The starting design is a 64-residue helical minibinder with no well-defined predicted position on its target, tRNA adenosine deaminase. All structures and binding effects described here are computed, not measured.

Target sequence: MSDAEGVVDFVVVAYREEGQWQVESAPRQLGHDLNKIIELLRQRPGESGALAFVSVDEDFFYAVRMLGLDVRLLLSDVTAATDWPMARDVVERLGLPLPDDDDRVQPAGDLTIFADLGIEPMALAAICDDIDYYPDEMLMRIAARAGFGPQLDDVLP

Starting binder sequence: PLTELDRARFVSLYDYYKNRHPGKSPEEIAEMAKRRAKRAVNPAFASYPADEILEIVKEERAKQ

The predicted pose of the binder on its target:
Amino acid sequence: MSDAEGVVDFVVVAYREEGQWQVESAPRQLGHDLNKIIELLRQRPGESGALAFVSVDEDFFYAVRMLGLDVRLLLSDVTAATDWPMARDVVERLGLPLPDDDDRVQPAGDLTIFADLGIEPMALAAICDDIDYYPDEMLMRIAARAGFGPQLDDVLP
Amino acid sequence: PLTELDRARFVSLYDYYKNRHPGKSPEEIAEMAKRRAKRAVNPAFASYPADEILEIVKEERAKQ
């Protein structure tokens, strides 16, 4: 089965092992299934909380982070749930009402998801709220602040 | 109804996706731009079929 026409731009996993950030690409097809992303993270070292970035159709991203047994979620644009099943899954898992036509572009979920990595909630919100940035650019800014920018750059398409 | 600002913003989105996807058809690019525009610019974009939405690009460029 070809995935050449898939809407998922990339799936990457980042985790720290022996004090060093490791960033790996994962099959793009996993980006359609939030539960498989969570399971993928359970299989990685948890030293600094393994995380995943999933970019969809150059439209939005979602992020998943495992902090111990805690699953933390961020959706860069809550209104993406009106168009994209995987974004709807994130919104539903967050326990939020699905967006409607009155909702505006804005992030949803845990804005503290990367606070321990030096990214304050307001800074993360600002990265996601800038309509002139696209998911890969947003994620590179996040990774640079968190300390794994070069590693992410090496695996992004 | 679409304002002049809405139409100009749409063309900016269209050009962004076109620049990043030189191998995609204008119709494919228009659909990408429309999905974002209906959420970020004006919900009315949702009701525009591909040929009408491409006409917006053509009309706005003619105003230069």
């Amino acid at each position: 089965m070809s995935d050449a026409e898939g809407v998922v731009d990339f799936v990457v996993v980042a985790y720290r092992e022996e004090g060093q950030w490791q960033v790996e690409s994962a099959p793009r097809q996993l980006g359609h299934d939030l539960n498989k992303i969570i399971e993928l993270l359970r299989q990685r070292p948890g030293e600094s909380g393994a995380l995943a970035f999933v970019s969809v159709d150059e439209d939005f991203f979602y992020a998943v982070r495992m902090l111990g047994l805690d699953v933390r979620l961020l959706l860069s644009d809550v209104t993406a749930a009106t168009d994209w099943p995987m974004a709807r899954d994130v919104v539903e898992r967050l326990g939020l009402p699905l967006p409607d036509d009155d909702d505006r572009v804005q992030p949803a979920g845990d804005l503290t998801i990367f606070a321990d990595l030096g990214i304050e909630p307001m800074a993360l919100a600002a990265i996601c709220d800038d309509i002139d940035y696209y998911p890969d650019e947003m994620l590179m800014r996040i990774a640079a602040r968190a300390g794994f920018g070069p590693q992410l750059d090496d695996v992004l398409p | 109804p679409l304002t002049e600002l809405d139409r100009a913003r749409f063309v900016s989105l269209y050009d962004y996706y076109k620049n990043r996807h030189p191998g995609k058809s204008p119709e494919e690019i228009a659909e990408m731009a429309k999905r974002r525009a209906k959420r970020a610019v004006n919900p009315a974009f949702a009701s525009y079929p591909a040929d009408e939405i491409l006409e917006i690009v053509k009309e706005e460029r003619a105003k230069q």

Each candidate mutates the binder and is compared with the parent, the best design so far.

The first candidate, R36→P with A40→G, ranks worse. Neither it nor the parent docks convincingly, so contacts cannot explain the difference. Both mutations lie in helix 2 and may destabilize it, since proline lacks a backbone hydrogen-bond donor and glycine adds flexibility.

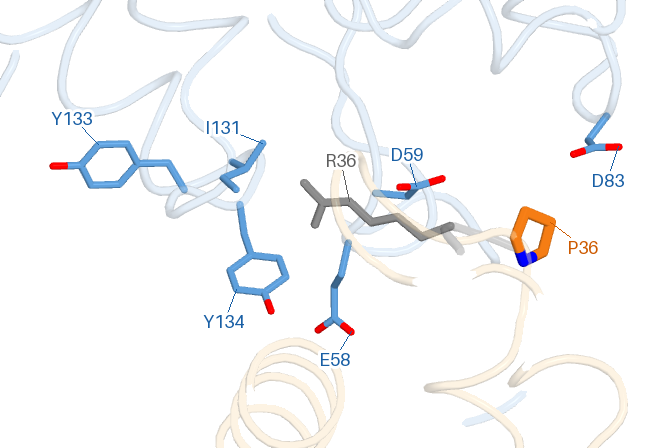
Binder R36→P, with the old side chain gray and the new one orange, near target D59, I131 and Y134 in blue. Here and below, any dashes link polar atoms that lie close in one sampled model; some don't hold up in repeat predictions, and the text doesn't count them.

D6→E with L13→I, both in helix 1, brings a large predicted gain and becomes the parent. The binder now takes a definite position, with basic residues on helix 2 facing target aspartates and tyrosines on helix 1 against target Y134. The mutated residues' contacts do not explain this: binder E6 has no lasting partner, and I13 only grazes target Y134.

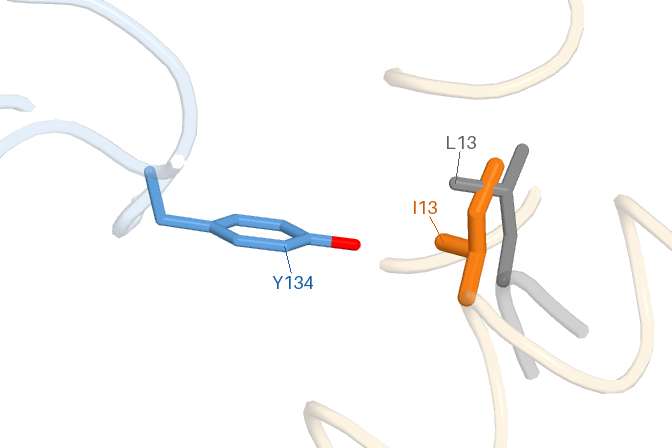
Binder L13→I beside target Y134.

Y17→M with R36→Y ranks far worse. In the parent, Y17 on helix 1 rests against target E58 and Y134 and hydrogen-bonds to the E58 backbone. Binder R36 forms a salt bridge with target D59, lies against D59 and Y134, and hydrogen-bonds to the target backbone at D59, I131 and Y133. The candidate has no reliable placement, plausibly because methionine lacks tyrosine's ring and hydroxyl, while tyrosine lacks arginine's charge and multiple donors.

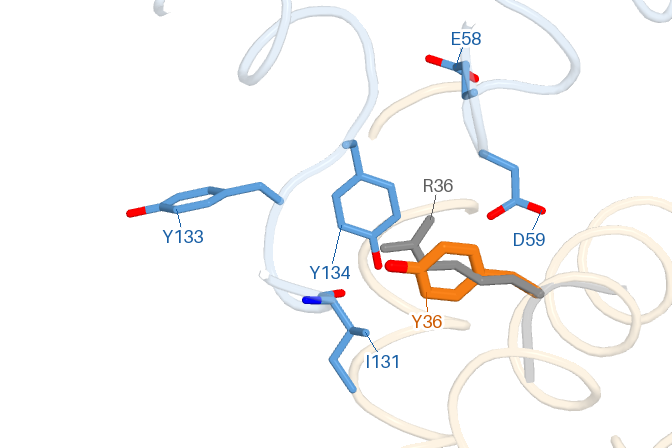
Binder R36→Y, overlaid on the parent's pose, with target D59, I131 and Y133.

With I13→S and R39→N, the modelled interface deteriorates sharply. Binder R39, on helix 2, normally forms salt bridges with target D59, D77 and D83, hydrogen-bonds to T79 and sits against T79 and A80. Short, neutral asparagine probably cannot span this acidic cluster, though serine may also contribute to the loss of a defined pose.

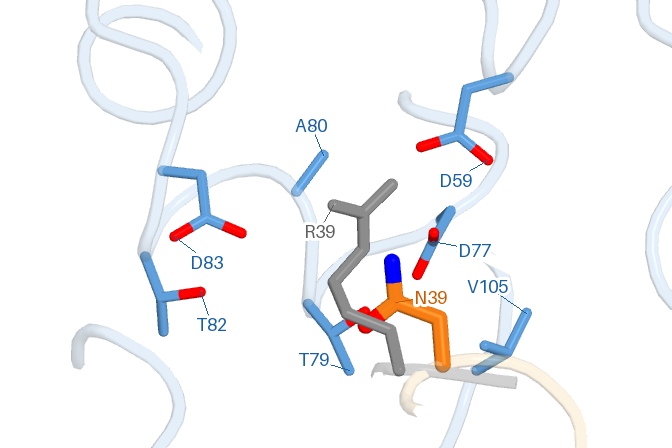
Binder R39→N among target D59, D77, T79 and D83.

E28→F with R36→W is predicted to be very harmful, and docking becomes uncertain. Binder E28, on helix 2, has no persistent contact to lose, so suspicion falls on position 36. Tryptophan is large, but bulk cannot replace a positive charge beside target D59.

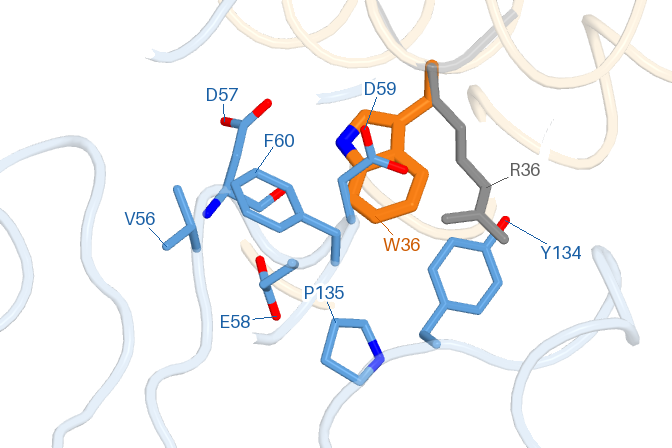
Binder R36→W, superimposed on the parent's pose, near target D59, F60 and Y134.

Pairing Y17→M with R35→V gives a large predicted loss and no settled pose. Valine removes the charge that binder R35, on helix 2, offers target D57, while methionine removes the ring lying against target E58 and Y134. This pair alone cannot apportion the damage.

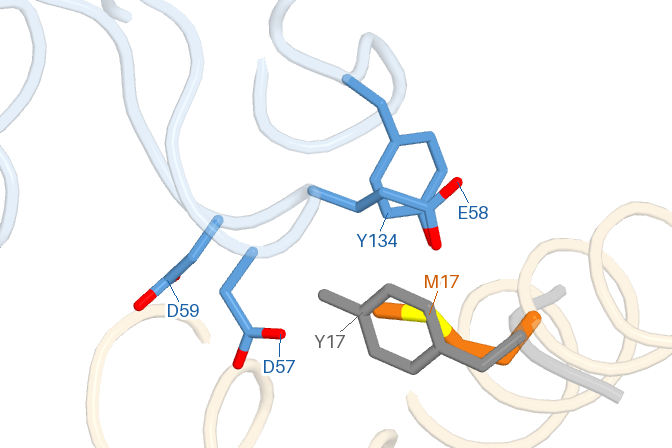
Binder Y17→M with target E58 and Y134.

Y16→W with R36→Y is predicted to weaken binding greatly. Binder Y16, on helix 1, leans on target Y134 in the parent, but the candidate cannot be placed with confidence. Position 16 stays aromatic, making the loss of arginine's polar network the likelier cause, although the larger ring could also fit poorly.

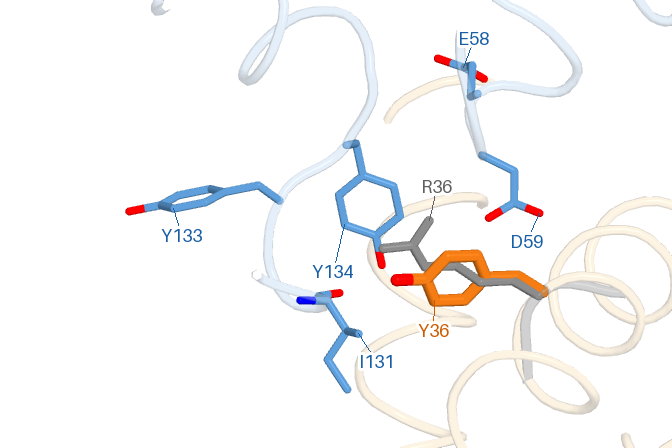
Binder R36→Y, placed in the parent's pose, beside target D59, Y133 and Y134.

E28→W with R36→L ranks far worse and has no clear docking position. Leucine suits a helix, but its side chain can neither pair with target D59 nor donate hydrogen bonds to the target backbone. Hydrophobic packing alone appears insufficient at binder position 36.

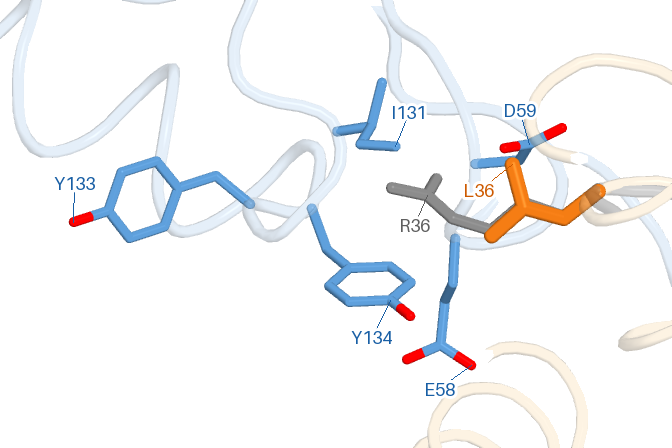
Binder R36→L, overlaid on the parent's pose, near target D59, I131 and Y133.

For R9→M with R39→Q, the predicted loss is large, and the pose becomes indeterminate. Binder R9, on helix 1, lies against target I131 and pairs with D132 in the parent. Glutamine at binder position 39 can still hydrogen-bond, but offers the aspartate cluster no countercharge. Either lost arginine could matter.

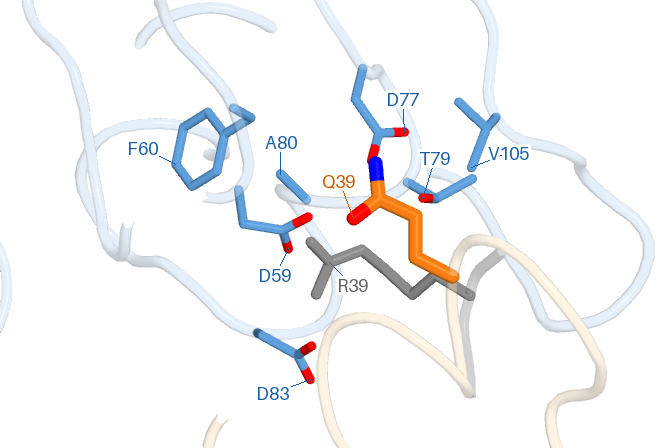
Binder R39→Q, set in the parent's pose, with target D59, D77 and D83.

Y17→L with K38→H makes the modelled interface deteriorate badly, though a pose survives. Binder L17 still touches target E58 but loses the backbone hydrogen bond and the Y134 contact. On helix 2, H38 gives up lysine's salt bridge to target D83. Elsewhere, binder M32 gains contact with target D57, while binder R36 loses its hold on target D59. Mutations can thus disturb contacts made by unchanged residues.

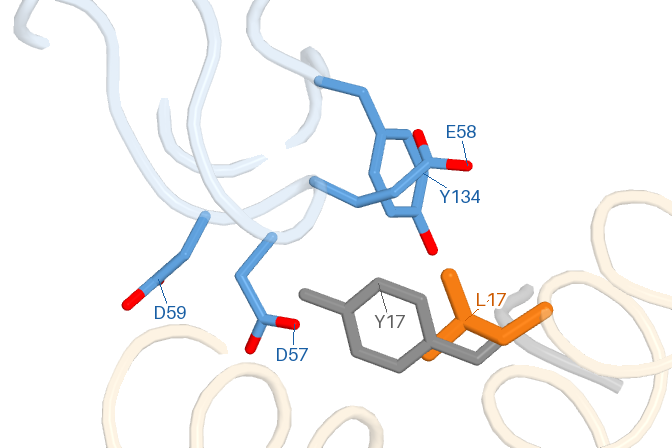
Binder Y17→L near target E58, D59 and Y134.

E28→V with R39→T is predicted to be strongly harmful, leaving no dependable pose. Threonine is probably too short, as well as uncharged, to engage target D59, D77 and D83. Both new residues also branch close to the backbone, which tends to disfavor helices.

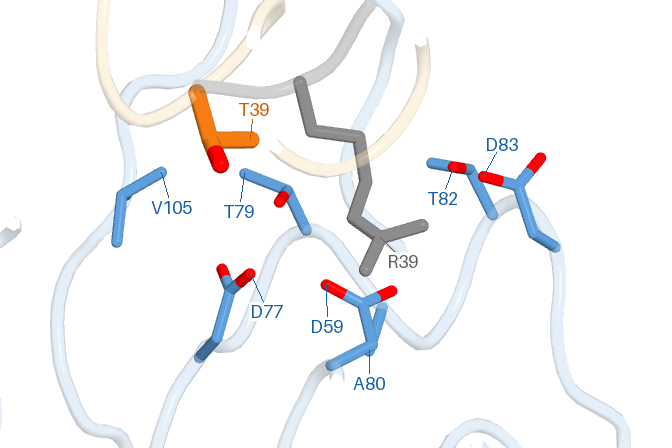
Binder R39→T with target D59, D77, T79 and D83.

M32→K with A44→E ranks better and becomes the parent. Methionine, on helix 2, only brushes target E58. Lysine lies against it, forms salt bridges with target D57 and E58, and hydrogen-bonds to the D57 backbone. These additions plausibly explain the gain, since position 44 on helix 3 makes no consistent contact before or after, but neither mutation is tested alone.

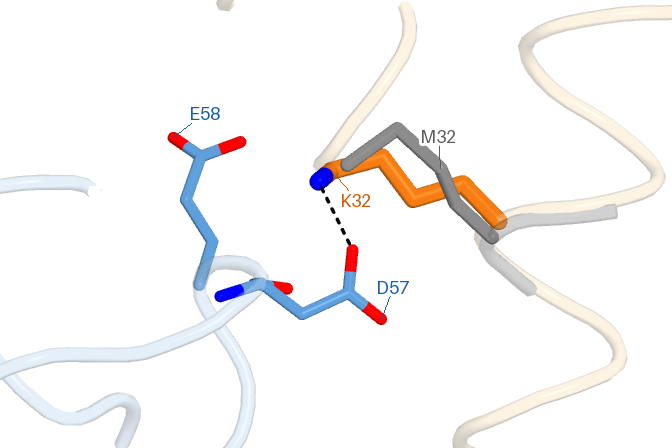
Binder M32→K beside target D57 and E58.

K32→F with R35→Q is predicted to weaken binding severely, and the binder no longer docks reliably. Both original side chains form salt bridges with target D57, and both replacements are neutral. The loss may reflect leaving this acidic patch poorly partnered, especially as phenylalanine's ring cannot supply the hydrogen bond to its backbone.

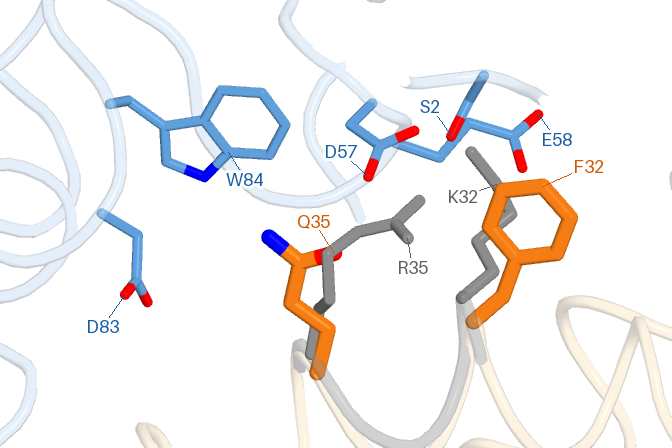
Binder K32→F and R35→Q with target D57, E58, D83 and W84.

R9→Q with R35→M is predicted to be harmless, ranking about level, so the parent stays. Binder position 9 now only skims target I131 with either side chain. Binder M35 trades the salt bridge with target D57 for packing against target D83. Neither arginine seems essential here, perhaps partly because binder K32 can also partner D57. In hindsight, this points toward binder Y17, R39 and K32 in the earlier pairs involving these positions, although the substitutions and some parents differ.

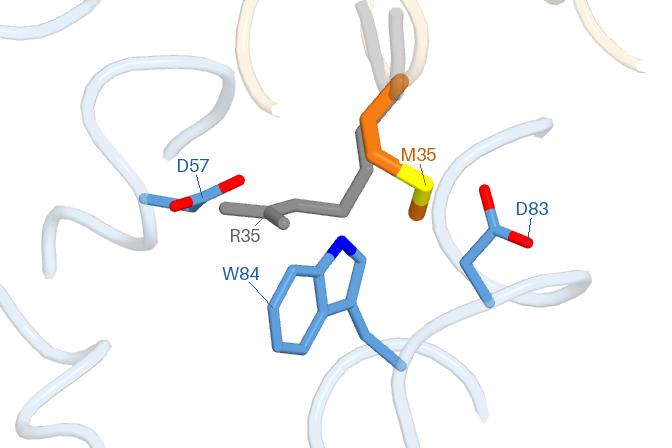
Binder R35→M near target D57, D83 and W84.

R9→F with R36→N ranks far worse and lacks a trustworthy pose. Asparagine is polar, but has neither arginine's charge nor its reach for linking target D59, I131 and Y133. Since binder position 9 has just tolerated a change, position 36 is the likelier source.

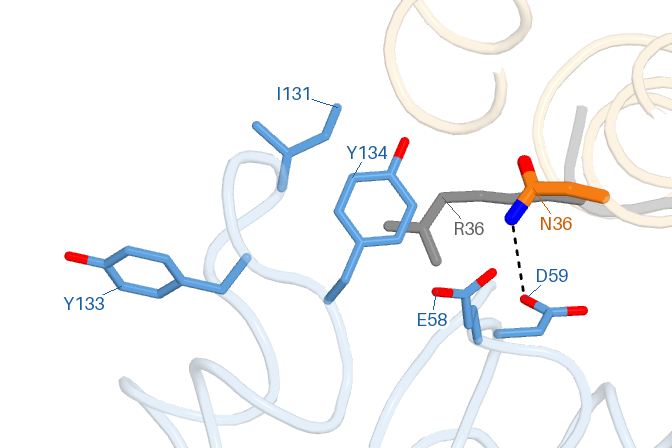
Binder R36→N with target D59, I131 and Y133.

With K18→E and K32→H, the modelled interface improves, and both mutations are carried forward. Binder H32 gives up lysine's salt bridges but keeps the hydrogen bond to the target D57 backbone, adds one to its side chain, and rests against D57 and E58. Close polar fit may therefore matter more than charge here. Binder position 18, on helix 1, has no stable target contact in either form, though an indirect contribution remains possible.

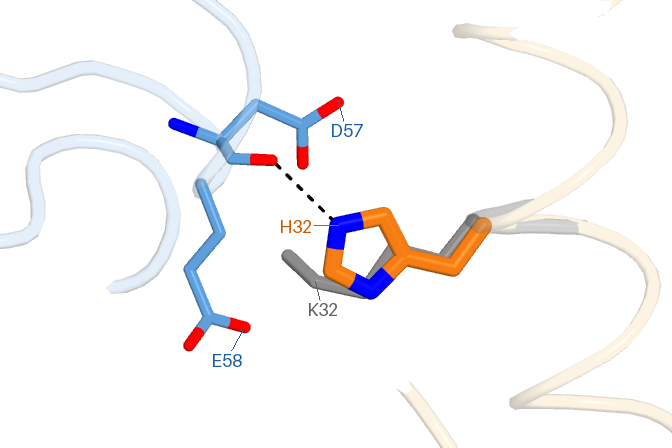
Binder K32→H beside target D57 and E58.

Y16→E with Y17→N produces a large predicted loss, with no clear placement. Both rings that meet target Y134 disappear, and asparagine is probably too short to reach the target E58 backbone. The added glutamate may also be repelled by this acidic surface.

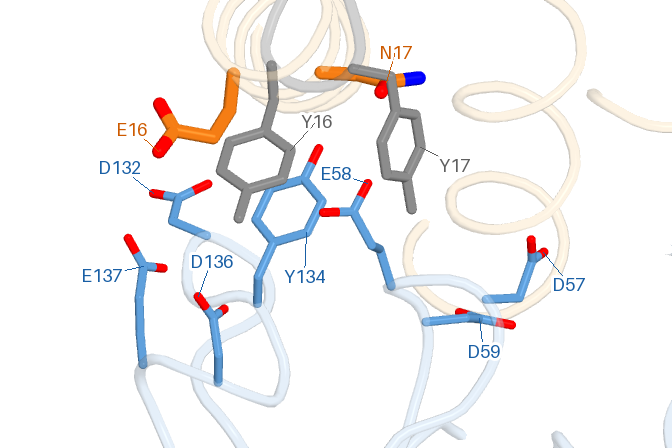
Binder Y16→E and Y17→N near target E58, Y134 and D136.

The best design overall carries D6→E, L13→I, K18→E, M32→H and A44→E, and ranks far better than the start, with a confidently predicted interface.

Final binder sequence: PLTELERARFVSIYDYYENRHPGKSPEEIAEHAKRRAKRAVNPEFASYPADEILEIVKEERAKQ

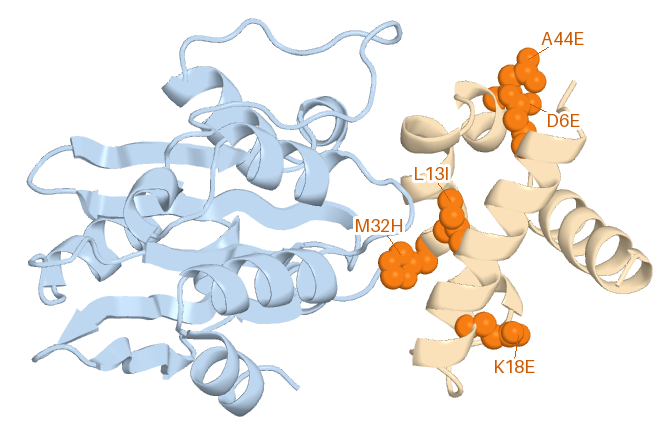
The final complex, with the target pale blue, the binder pale orange and side chains that differ from the start as orange spheres.

The predictions favor a binder that meets this acidic target with long, positive side chains and well-placed hydrogen-bond donors. On helix 2, R36 links target D59 to the loop backbone at I131 and Y133, while binder R39 engages target D59, D77 and D83. Every candidate replacing either arginine ranks worse, though always alongside another mutation. On helix 1, the predictions favor tyrosines at 16 and 17 against target Y134, with binder Y17 also bonding to the target E58 backbone. Binder position 32 appears to want a donor for the target D57 backbone, such as histidine or lysine.

Around this core, binder R20 pairs with target E58 and D136 and binder H21 hydrogen-bonds to target E58, though neither is tested by mutation. Binder K38 pairs with target D83, while binder R35 looks replaceable. Binder E6 and I13 are worth keeping together, since the defined pose arrives with them. The predictions argue against neutral replacements for the central arginines, against trading the tyrosines for non-aromatic residues, and against stripping target D57 of its partners at binder positions 32 and 35 at once.